Q: The target is an outer membrane efflux protein from Pseudomonadota: MPDAELQVAQNVWINYQGLKVSAENLRISLEIVESAQEAFDASESRYQKGVAAILEVITTQTALANAQQQRIQALAGWQNARIQLAASVGSLDLSTLH

The starting design is an antibody Fv: VH: EVQLQQSGVELVRAGSSVKMSCKASGYVFTRFIMNWVKQRPGQGLEWIGYNYPYRDEIAYNEKFKGKTTLTVDKSSSTAYMQLRSLTSEDSAVYFCARQTPLPRELIFLYWGQGTTLTVSS VL: DIQMTQIPSSLSASLGDRVSISCRASQDIGFYLNWYQQKPDGTIKLLIYFAEVSASGVPSRFSGSGSGTDYSLTISNLEQEDIATYFCQQAYTSSPTFGGGTKLEIK

The predicted pose of the binder on its target:
Amino acid sequence: MPDAELQVAQNVWINYQGLKVSAENLRISLEIVESAQEAFDASESRYQKGVAAILEVITTQTALANAQQQRIQALAGWQNARIQLAASVGSLDLSTLH
Amino acid sequence: EVQLQQSGVELVRAGSSVKMSCKASGYVFTRFIMNWVKQRPGQGLEWIGYNYPYRDEIAYNEKFKGKTTLTVDKSSSTAYMQLRSLTSEDSAVYFCARQTPLPRELIFLYWGQGTTLTVSS
Amino acid sequence: DIQMTQIPSSLSASLGDRVSISCRASQDIGFYLNWYQQKPDGTIKLLIYFAEVSASGVPSRFSGSGSGTDYSLTISNLEQEDIATYFCQQAYTSSPTFGGGTKLEIK
Repeated sequence: MPDAELQVAQNVWINYQGLKVSAENLRISLEIVESAQEAFDASESRYQKGVAAILEVITTQTALANAQQQRIQALAGWQNARIQLAASVGSLDLSTLH
Repeated sequence: EVQLQQSGVELVRAGSSVKMSCKASGYVFTRFIMNWVKQRPGQGLEWIGYNYPYRDEIAYNEKFKGKTTLTVDKSSSTAYMQLRSLTSEDSAVYFCARQTPLPRELIFLYWGQGTTLTVSS
Repeated sequence: DIQMTQIPSSLSASLGDRVSISCRASQDIGFYLNWYQQKPDGTIKLLIYFAEVSASGVPSRFSGSGSGTDYSLTISNLEQEDIATYFCQQAYTSSPTFGGGTKLEIK
């Protein structure tokens, strides 16, 4: 039926948009890790010099760990989006819309 | 602002050694991997190796193990590359490049301006 | 070592054109491919990583694609500042390797 072929084509388009979003998230996660690393390094230096409290170091260390986890999740999400798009393209190839 | 400032042009005789530098600023030098890359005219880029000061870890491309020595001075935030037994094949531009903070990604995010080495007979 | 082959080695195009640069790996590299731009003054910057993810500050007219052994960099709406040499680099193994480069000139 033409409706089934249109639904497969729509699914390919949706997965393509999802891939674009996941790539952007992956790009942003790198910036977040870079920024969090810088903040932790600065707070550790200030603590060693006696001008920052240990709470600042712990706070920035937690933020860095969270940023690293977000990066890991963003990479996994992007890899899943590529798999989903490839699967939907395979379904479109089996339809008459090709 | 991350900057990698490399030492100036080197003109040296064949058979001698040279040591070039890459001074880092704008980040904590020891927390990131520093890579070195060779570019000969008309040829692409060739990875030489890295130094990871945080772990005191050094790795070399097999092709460069007998040719190069990678060192760092943590107190001056400077990476060094020494080339020995120079030949005309060593005439090239040499770059330092800092990786992203995730060591396994092998993404060279910041680059020095390059050091041109010319080896004369 | 994984061999990276870039095609073409040089390319001449007009302002506003769309061009594509090919990079082929000697084995499957699983999207672990980066693109770099080297300006005429010799300076190098990262454009694309993981085959298709744009680095911060890179214009949207630069896009990457590909999978397996075959990858490409596309530059749409060419501008004068895009005169450069472009390199691909595999990040699949612990010993990264680069393509031979593609020199882009504007006619």

How does it sit on the target?

A: It lies across a helical surface. Numbering each chain sequentially, heavy R31 forms salt bridges with target D41 and E44, heavy R98 with target E34, and heavy E105 with target R71. The light chain covers a hydrophobic patch around target L26, L75 and W78. All structures and outcomes here are computed predictions, with no assay behind them.

Q: Heavy T100, in CDR-H3, rests against target L30. Would swapping the starting design for the heavy T100->I variant improve binding?

A: No, it's predicted to be a lateral change. Isoleucine touches the same leucine, so its extra hydrophobicity apparently adds little. Threonine stays.

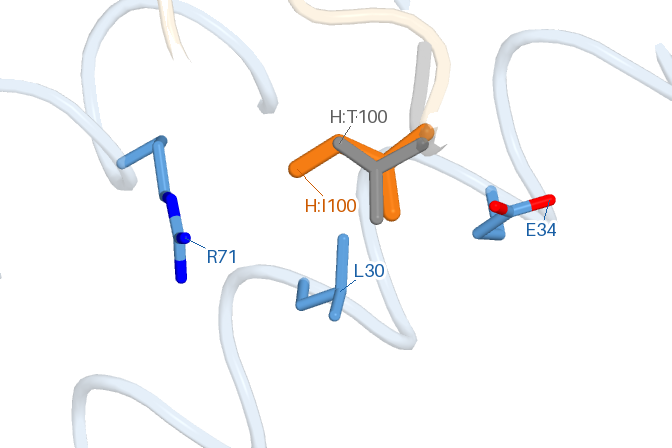
Heavy T100->I beside target L30, E34 and R71, with the old side chain gray, the new one orange and target residues blue. Here and below, any dashes link polar atoms that lie close in one sampled model; some don't hold up in repeat predictions, and the text doesn't count them.

Q: Light S56, in CDR-L2, hydrogen-bonds to target E31. True or false: light S56->N would favor binding.

A: False; predicted binding is about the same. Asparagine lies against target E31 and hydrogen-bonds to both it and target R27, but these bonds may only replace ones made with water. The working design keeps serine.

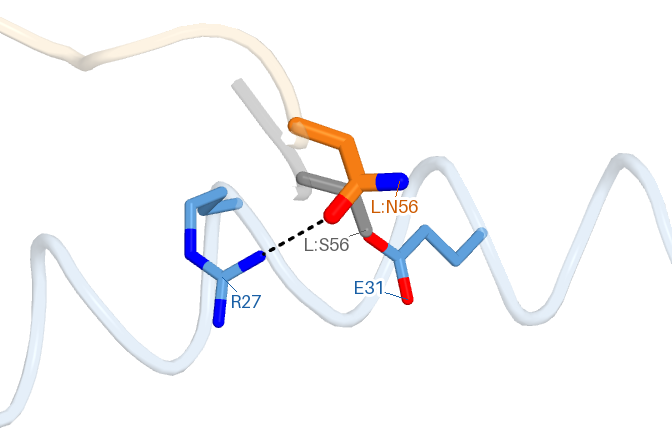
Light S56->N with target R27 and E31.

Q: Heavy F32, in CDR-H1, leans on target Q37. I'm thinking about heavy F32->S. Worth it?

A: Probably not; binding is predicted to fall sharply. The variant cannot be placed reliably on the target, so its contacts are unknown. The ring likely fills space that small, polar serine cannot, and it stays.

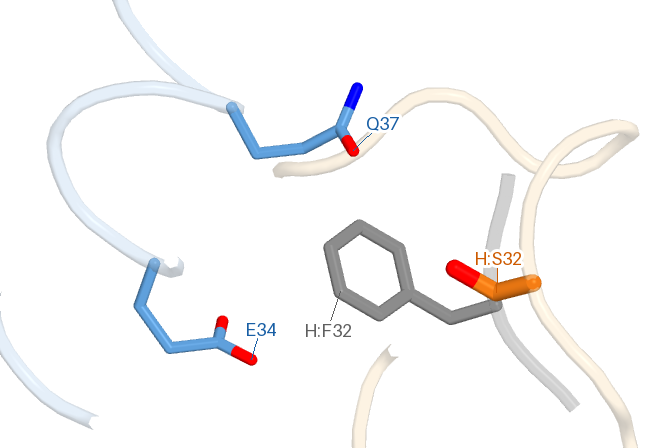
Heavy F32->S near target E34 and Q37.

Q: Heavy R98, in CDR-H3, makes the salt bridge to target E34. Is heavy R98->I an upgrade?

A: No, a large predicted downgrade, with no trustworthy bound arrangement. Isoleucine is short and uncharged, which presumably leaves the glutamate without its partner. Arginine is retained.

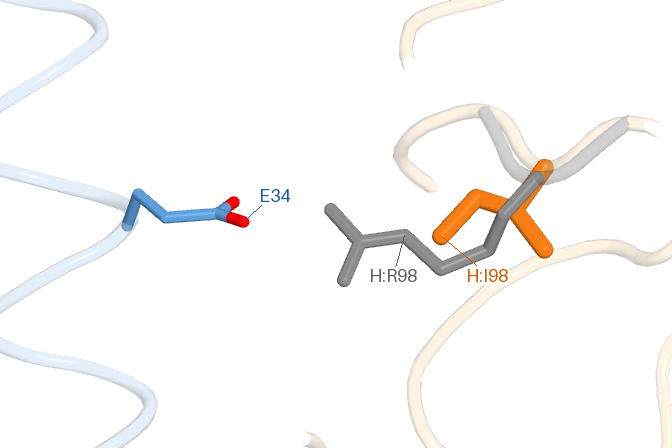
Heavy R98->I, overlaid on the earlier design's pose, with target E34.

Q: Heavy E105, in the same loop, pairs with target R71. Would switching to the heavy E105->W variant improve the working design?

A: No, a major setback is predicted, and how this variant would dock is uncertain. Losing the charge pair, adding a bulky ring, or both could be responsible. Glutamate stays.

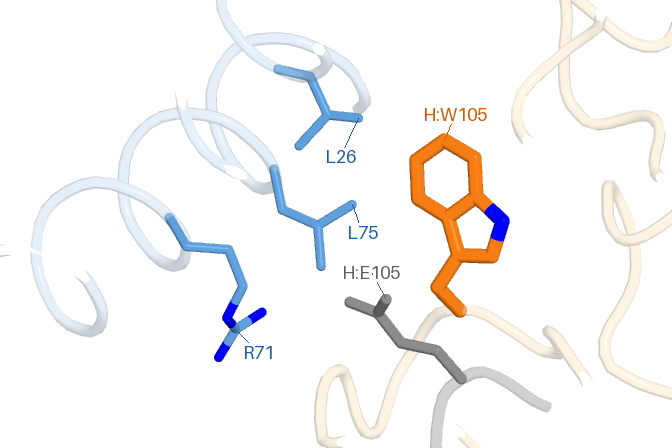
Heavy E105->W with target L26, R71 and L75.

Q: Heavy F29, in CDR-H1, has no consistent contact with the target. True or false: heavy F29->L would favor binding.

A: True, according to the prediction. Leucine makes no lasting target contact either, although light V53 now meets target W78. The contacts don't readily explain the gain; a subtle change in how the loop sits is one possibility. The mutation joins the working design.

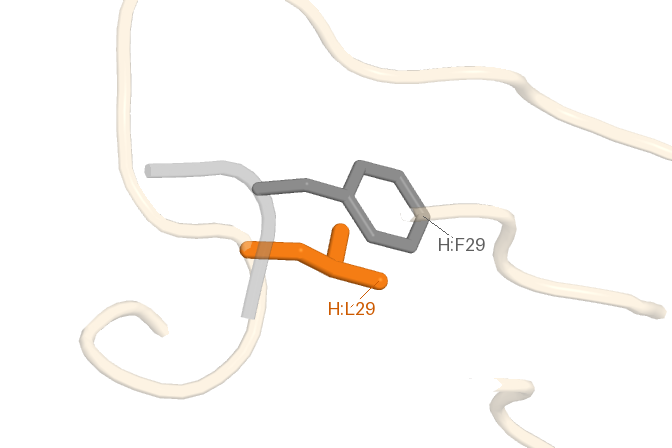
Heavy F29->L, with no target residue near enough to draw.

Q: Light F50, in CDR-L2, nestles against target L26, L75 and W78. Is light F50->W worth making?

A: Not for binding; no real change is expected. Tryptophan keeps those contacts and reaches target R71. Light Y49 gains hydrogen bonds to target R71 and the backbone of target L26, and light V53 also touches that leucine. The patch seems to accept a larger ring without needing one, so phenylalanine remains.

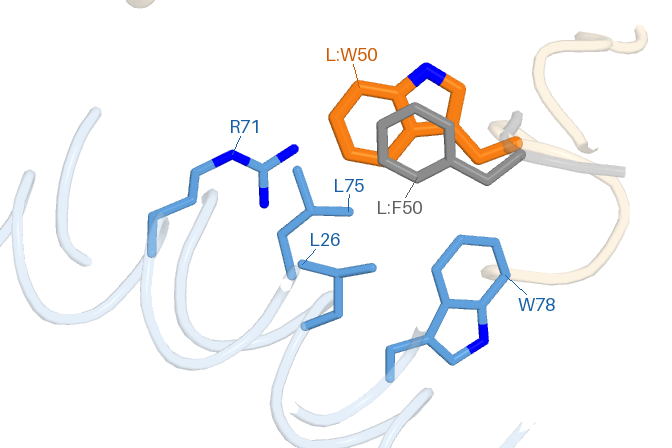
Light F50->W among target L26, R71, L75 and W78.

Q: Back to light S56 and its hydrogen bond to target E31. Is light S56->R an upgrade?

A: No, more of a sidegrade as modelled. Arginine lies against target E31 without the hydrogen bond or a salt bridge, so opposite charges nearby need not pair. With serine, asparagine and arginine faring alike, this position looks tolerant. Serine stays.

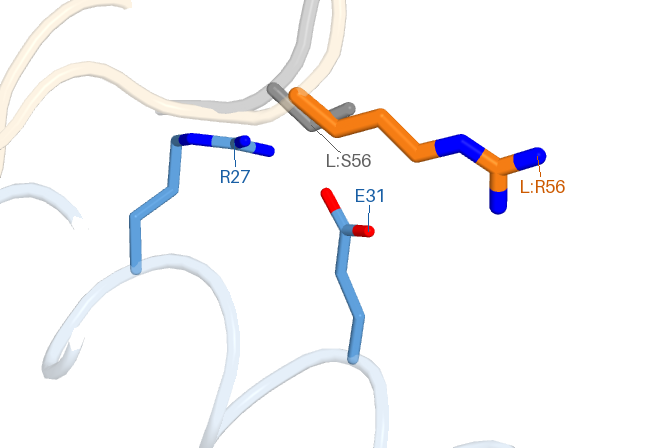
Light S56->R beside target R27 and E31.

Q: Light F50 still covers target L26, L75 and W78. Would trading the working design for the light F50->L variant help?

A: No, that's a predicted setback. Leucine holds on to target L26 and W78 but loses L75, while heavy R31 loses a contact with target F40. Phenylalanine and tryptophan both span the patch, suggesting that it takes a broad aromatic side chain. The mutation is dropped.

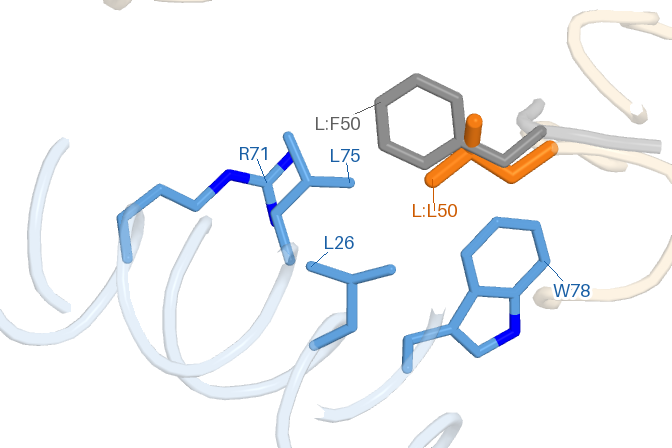
Light F50->L with target L26, R71, L75 and W78.

Q: Light F31, in CDR-L1, touches target W78, Q79 and R82. True or false: light F31->Y would favor binding.

A: False; binding is expected to be essentially unaffected. Tyrosine keeps only the contact with target W78, which may be the one that matters most here. Phenylalanine is kept.

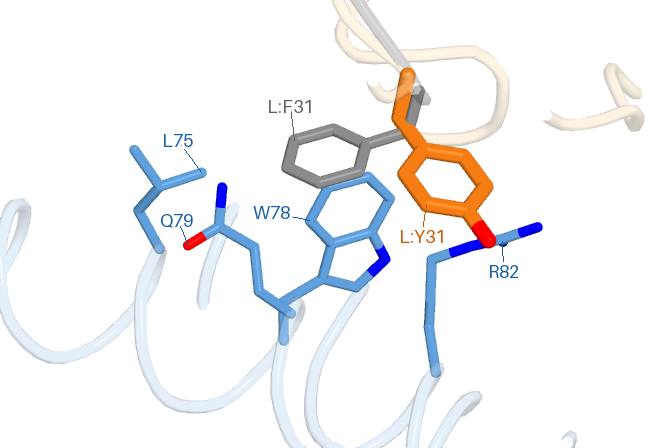
Light F31->Y near target L75, W78, Q79 and R82.

Q: I'm thinking about heavy T100->N, replacing the threonine that sits against target L30. Worth it?

A: Probably not; binding is predicted to fall. Asparagine leaves target L30 and hydrogen-bonds to target E34. Heavy L109 picks up the leucine, but heavy P101 loses target V33 and E34, and heavy L102 loses target R71. Threonine and isoleucine both branch near the backbone and offer nonpolar surface, which may keep the loop seated. Threonine stays.

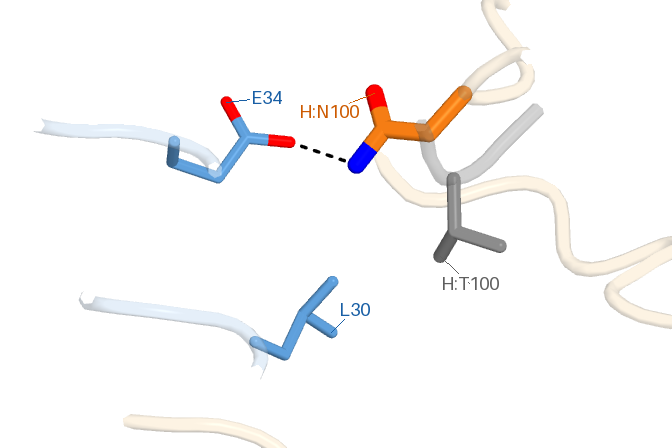
Heavy T100->N with target L30 and E34.

Q: Light V53, in CDR-L2, currently contacts target R27 and W78. Is light V53->I an upgrade?

A: Yes, a predicted upgrade. Isoleucine keeps both and also reaches target A23 and L26, though heavy R31 loses touch with target F40. The extra carbon probably fills out the edge of the hydrophobic patch. This mutation is carried forward alongside heavy F29->L.

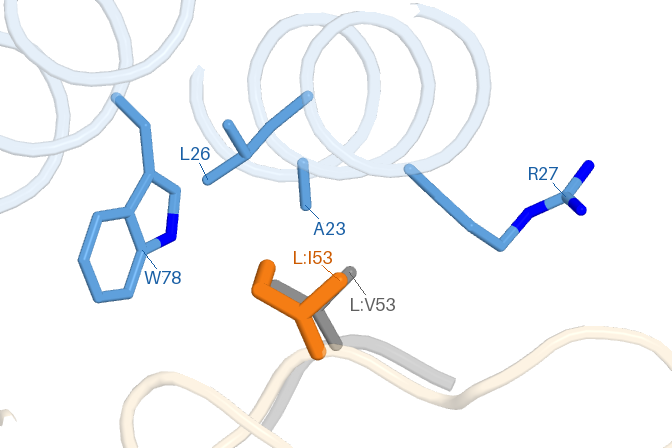
Light V53->I among target A23, L26, R27 and W78.

Q: Next door, light E52 rests on target W78, hydrogen-bonds to it and forms a salt bridge with target R82. Would the light E52->W variant improve on the working design?

A: No, the prediction is a setback. Tryptophan gives up those partners for target Y16 and L19. Contacts shift elsewhere too: the backbone of light G30 bonds to target R82, and heavy L102 trades target Q68 for I72, while light I53 comes off target W78. The new packing apparently fails to repay what is lost around that ring. Glutamate remains.

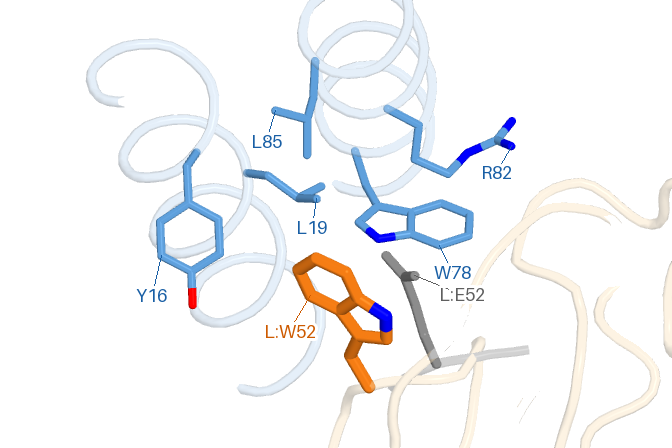
Light E52->W with target Y16, L19, W78, R82 and L85.

Q: Heavy P101, in CDR-H3, presses against target V33 and E34. True or false: heavy P101->A would favor binding.

A: True, as computed. Alanine touches target E34 and Q37, and its backbone hydrogen-bonds to that glutamate. Heavy R31 gains target Q37, and heavy L102 exchanges target Q68 for V33. Proline lacks a backbone amide hydrogen, so restoring that donor beside an acidic side chain plausibly explains the gain. The working design takes the alanine.

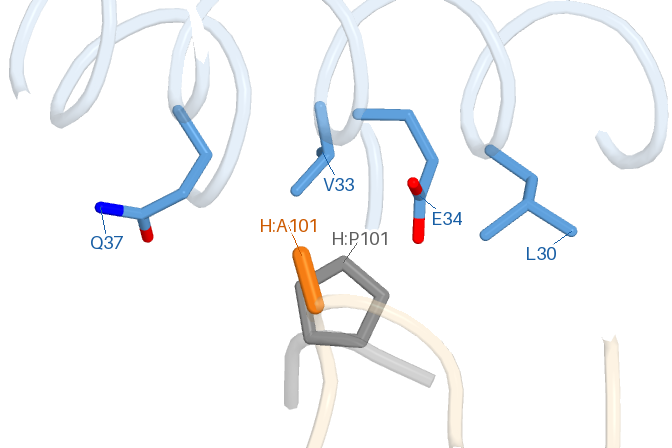
Heavy P101->A near target L30, V33, E34 and Q37.

Q: Heavy L109, also in CDR-H3, lies against target E34. Is heavy L109->Y worth it?

A: Not for binding; little change is expected. Tyrosine replaces that contact with a hydrogen bond to target E31, seemingly an even trade. Leucine stays.

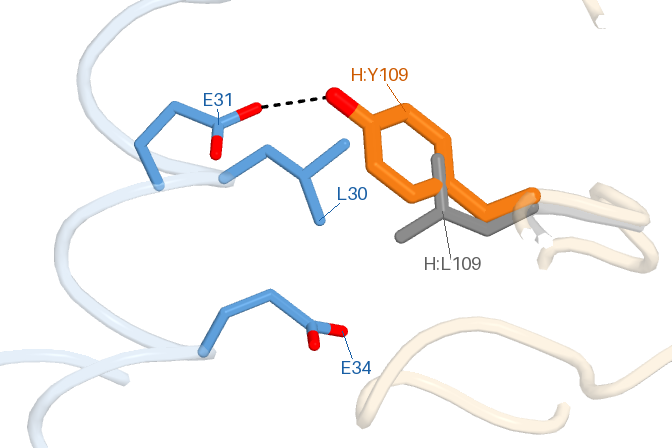
Heavy L109->Y with target L30, E31 and E34.

Q: Which design comes out best overall?

A: The one carrying heavy F29->L, light V53->I and heavy P101->A. It is predicted to bind far better than the start, with a confidently modelled interface: VH: EVQLQQSGVELVRAGSSVKMSCKASGYVLTRFIMNWVKQRPGQGLEWIGYNYPYRDEIAYNEKFKGKTTLTVDKSSSTAYMQLRSLTSEDSAVYFCARQTALPRELIFLYWGQGTTLTVSS VL: DIQMTQIPSSLSASLGDRVSISCRASQDIGFYLNWYQQKPDGTIKLLIYFAEISASGVPSRFSGSGSGTDYSLTISNLEQEDIATYFCQQAYTSSPTFGGGTKLEIK

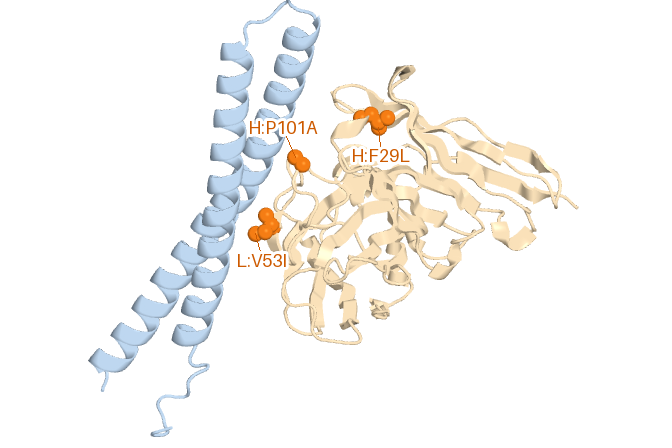
The whole final complex, with the target pale blue, the binder pale orange and the side chains that differ from the start as orange spheres.

Q: What does this target want from a binder?

A: On the heavy chain, the predictions favor matched charges: R98 against target E34 and E105 against target R71. Heavy R31 likewise pairs with target D41 and E44, though no variant tests it. They also favor the ring of heavy F32 on target Q37, threonine or isoleucine at heavy 100 on target L30, and alanine at heavy 101, its backbone free to bond to target E34. Leucine at heavy 29 seems to help indirectly.

On the light chain, they favor covering the patch around target L26, L75 and W78, with an aromatic ring at light 50, isoleucine at light 53 and glutamate at light 52 bonding to the tryptophan. Light 31, light 56 and heavy 109 tolerate the alternatives tried, without benefit.

The predictions argue against replacing the paired charges with hydrophobic residues, shrinking the rings at heavy 32 or light 50, and giving up nonpolar contact at heavy 100 for a hydrogen bond.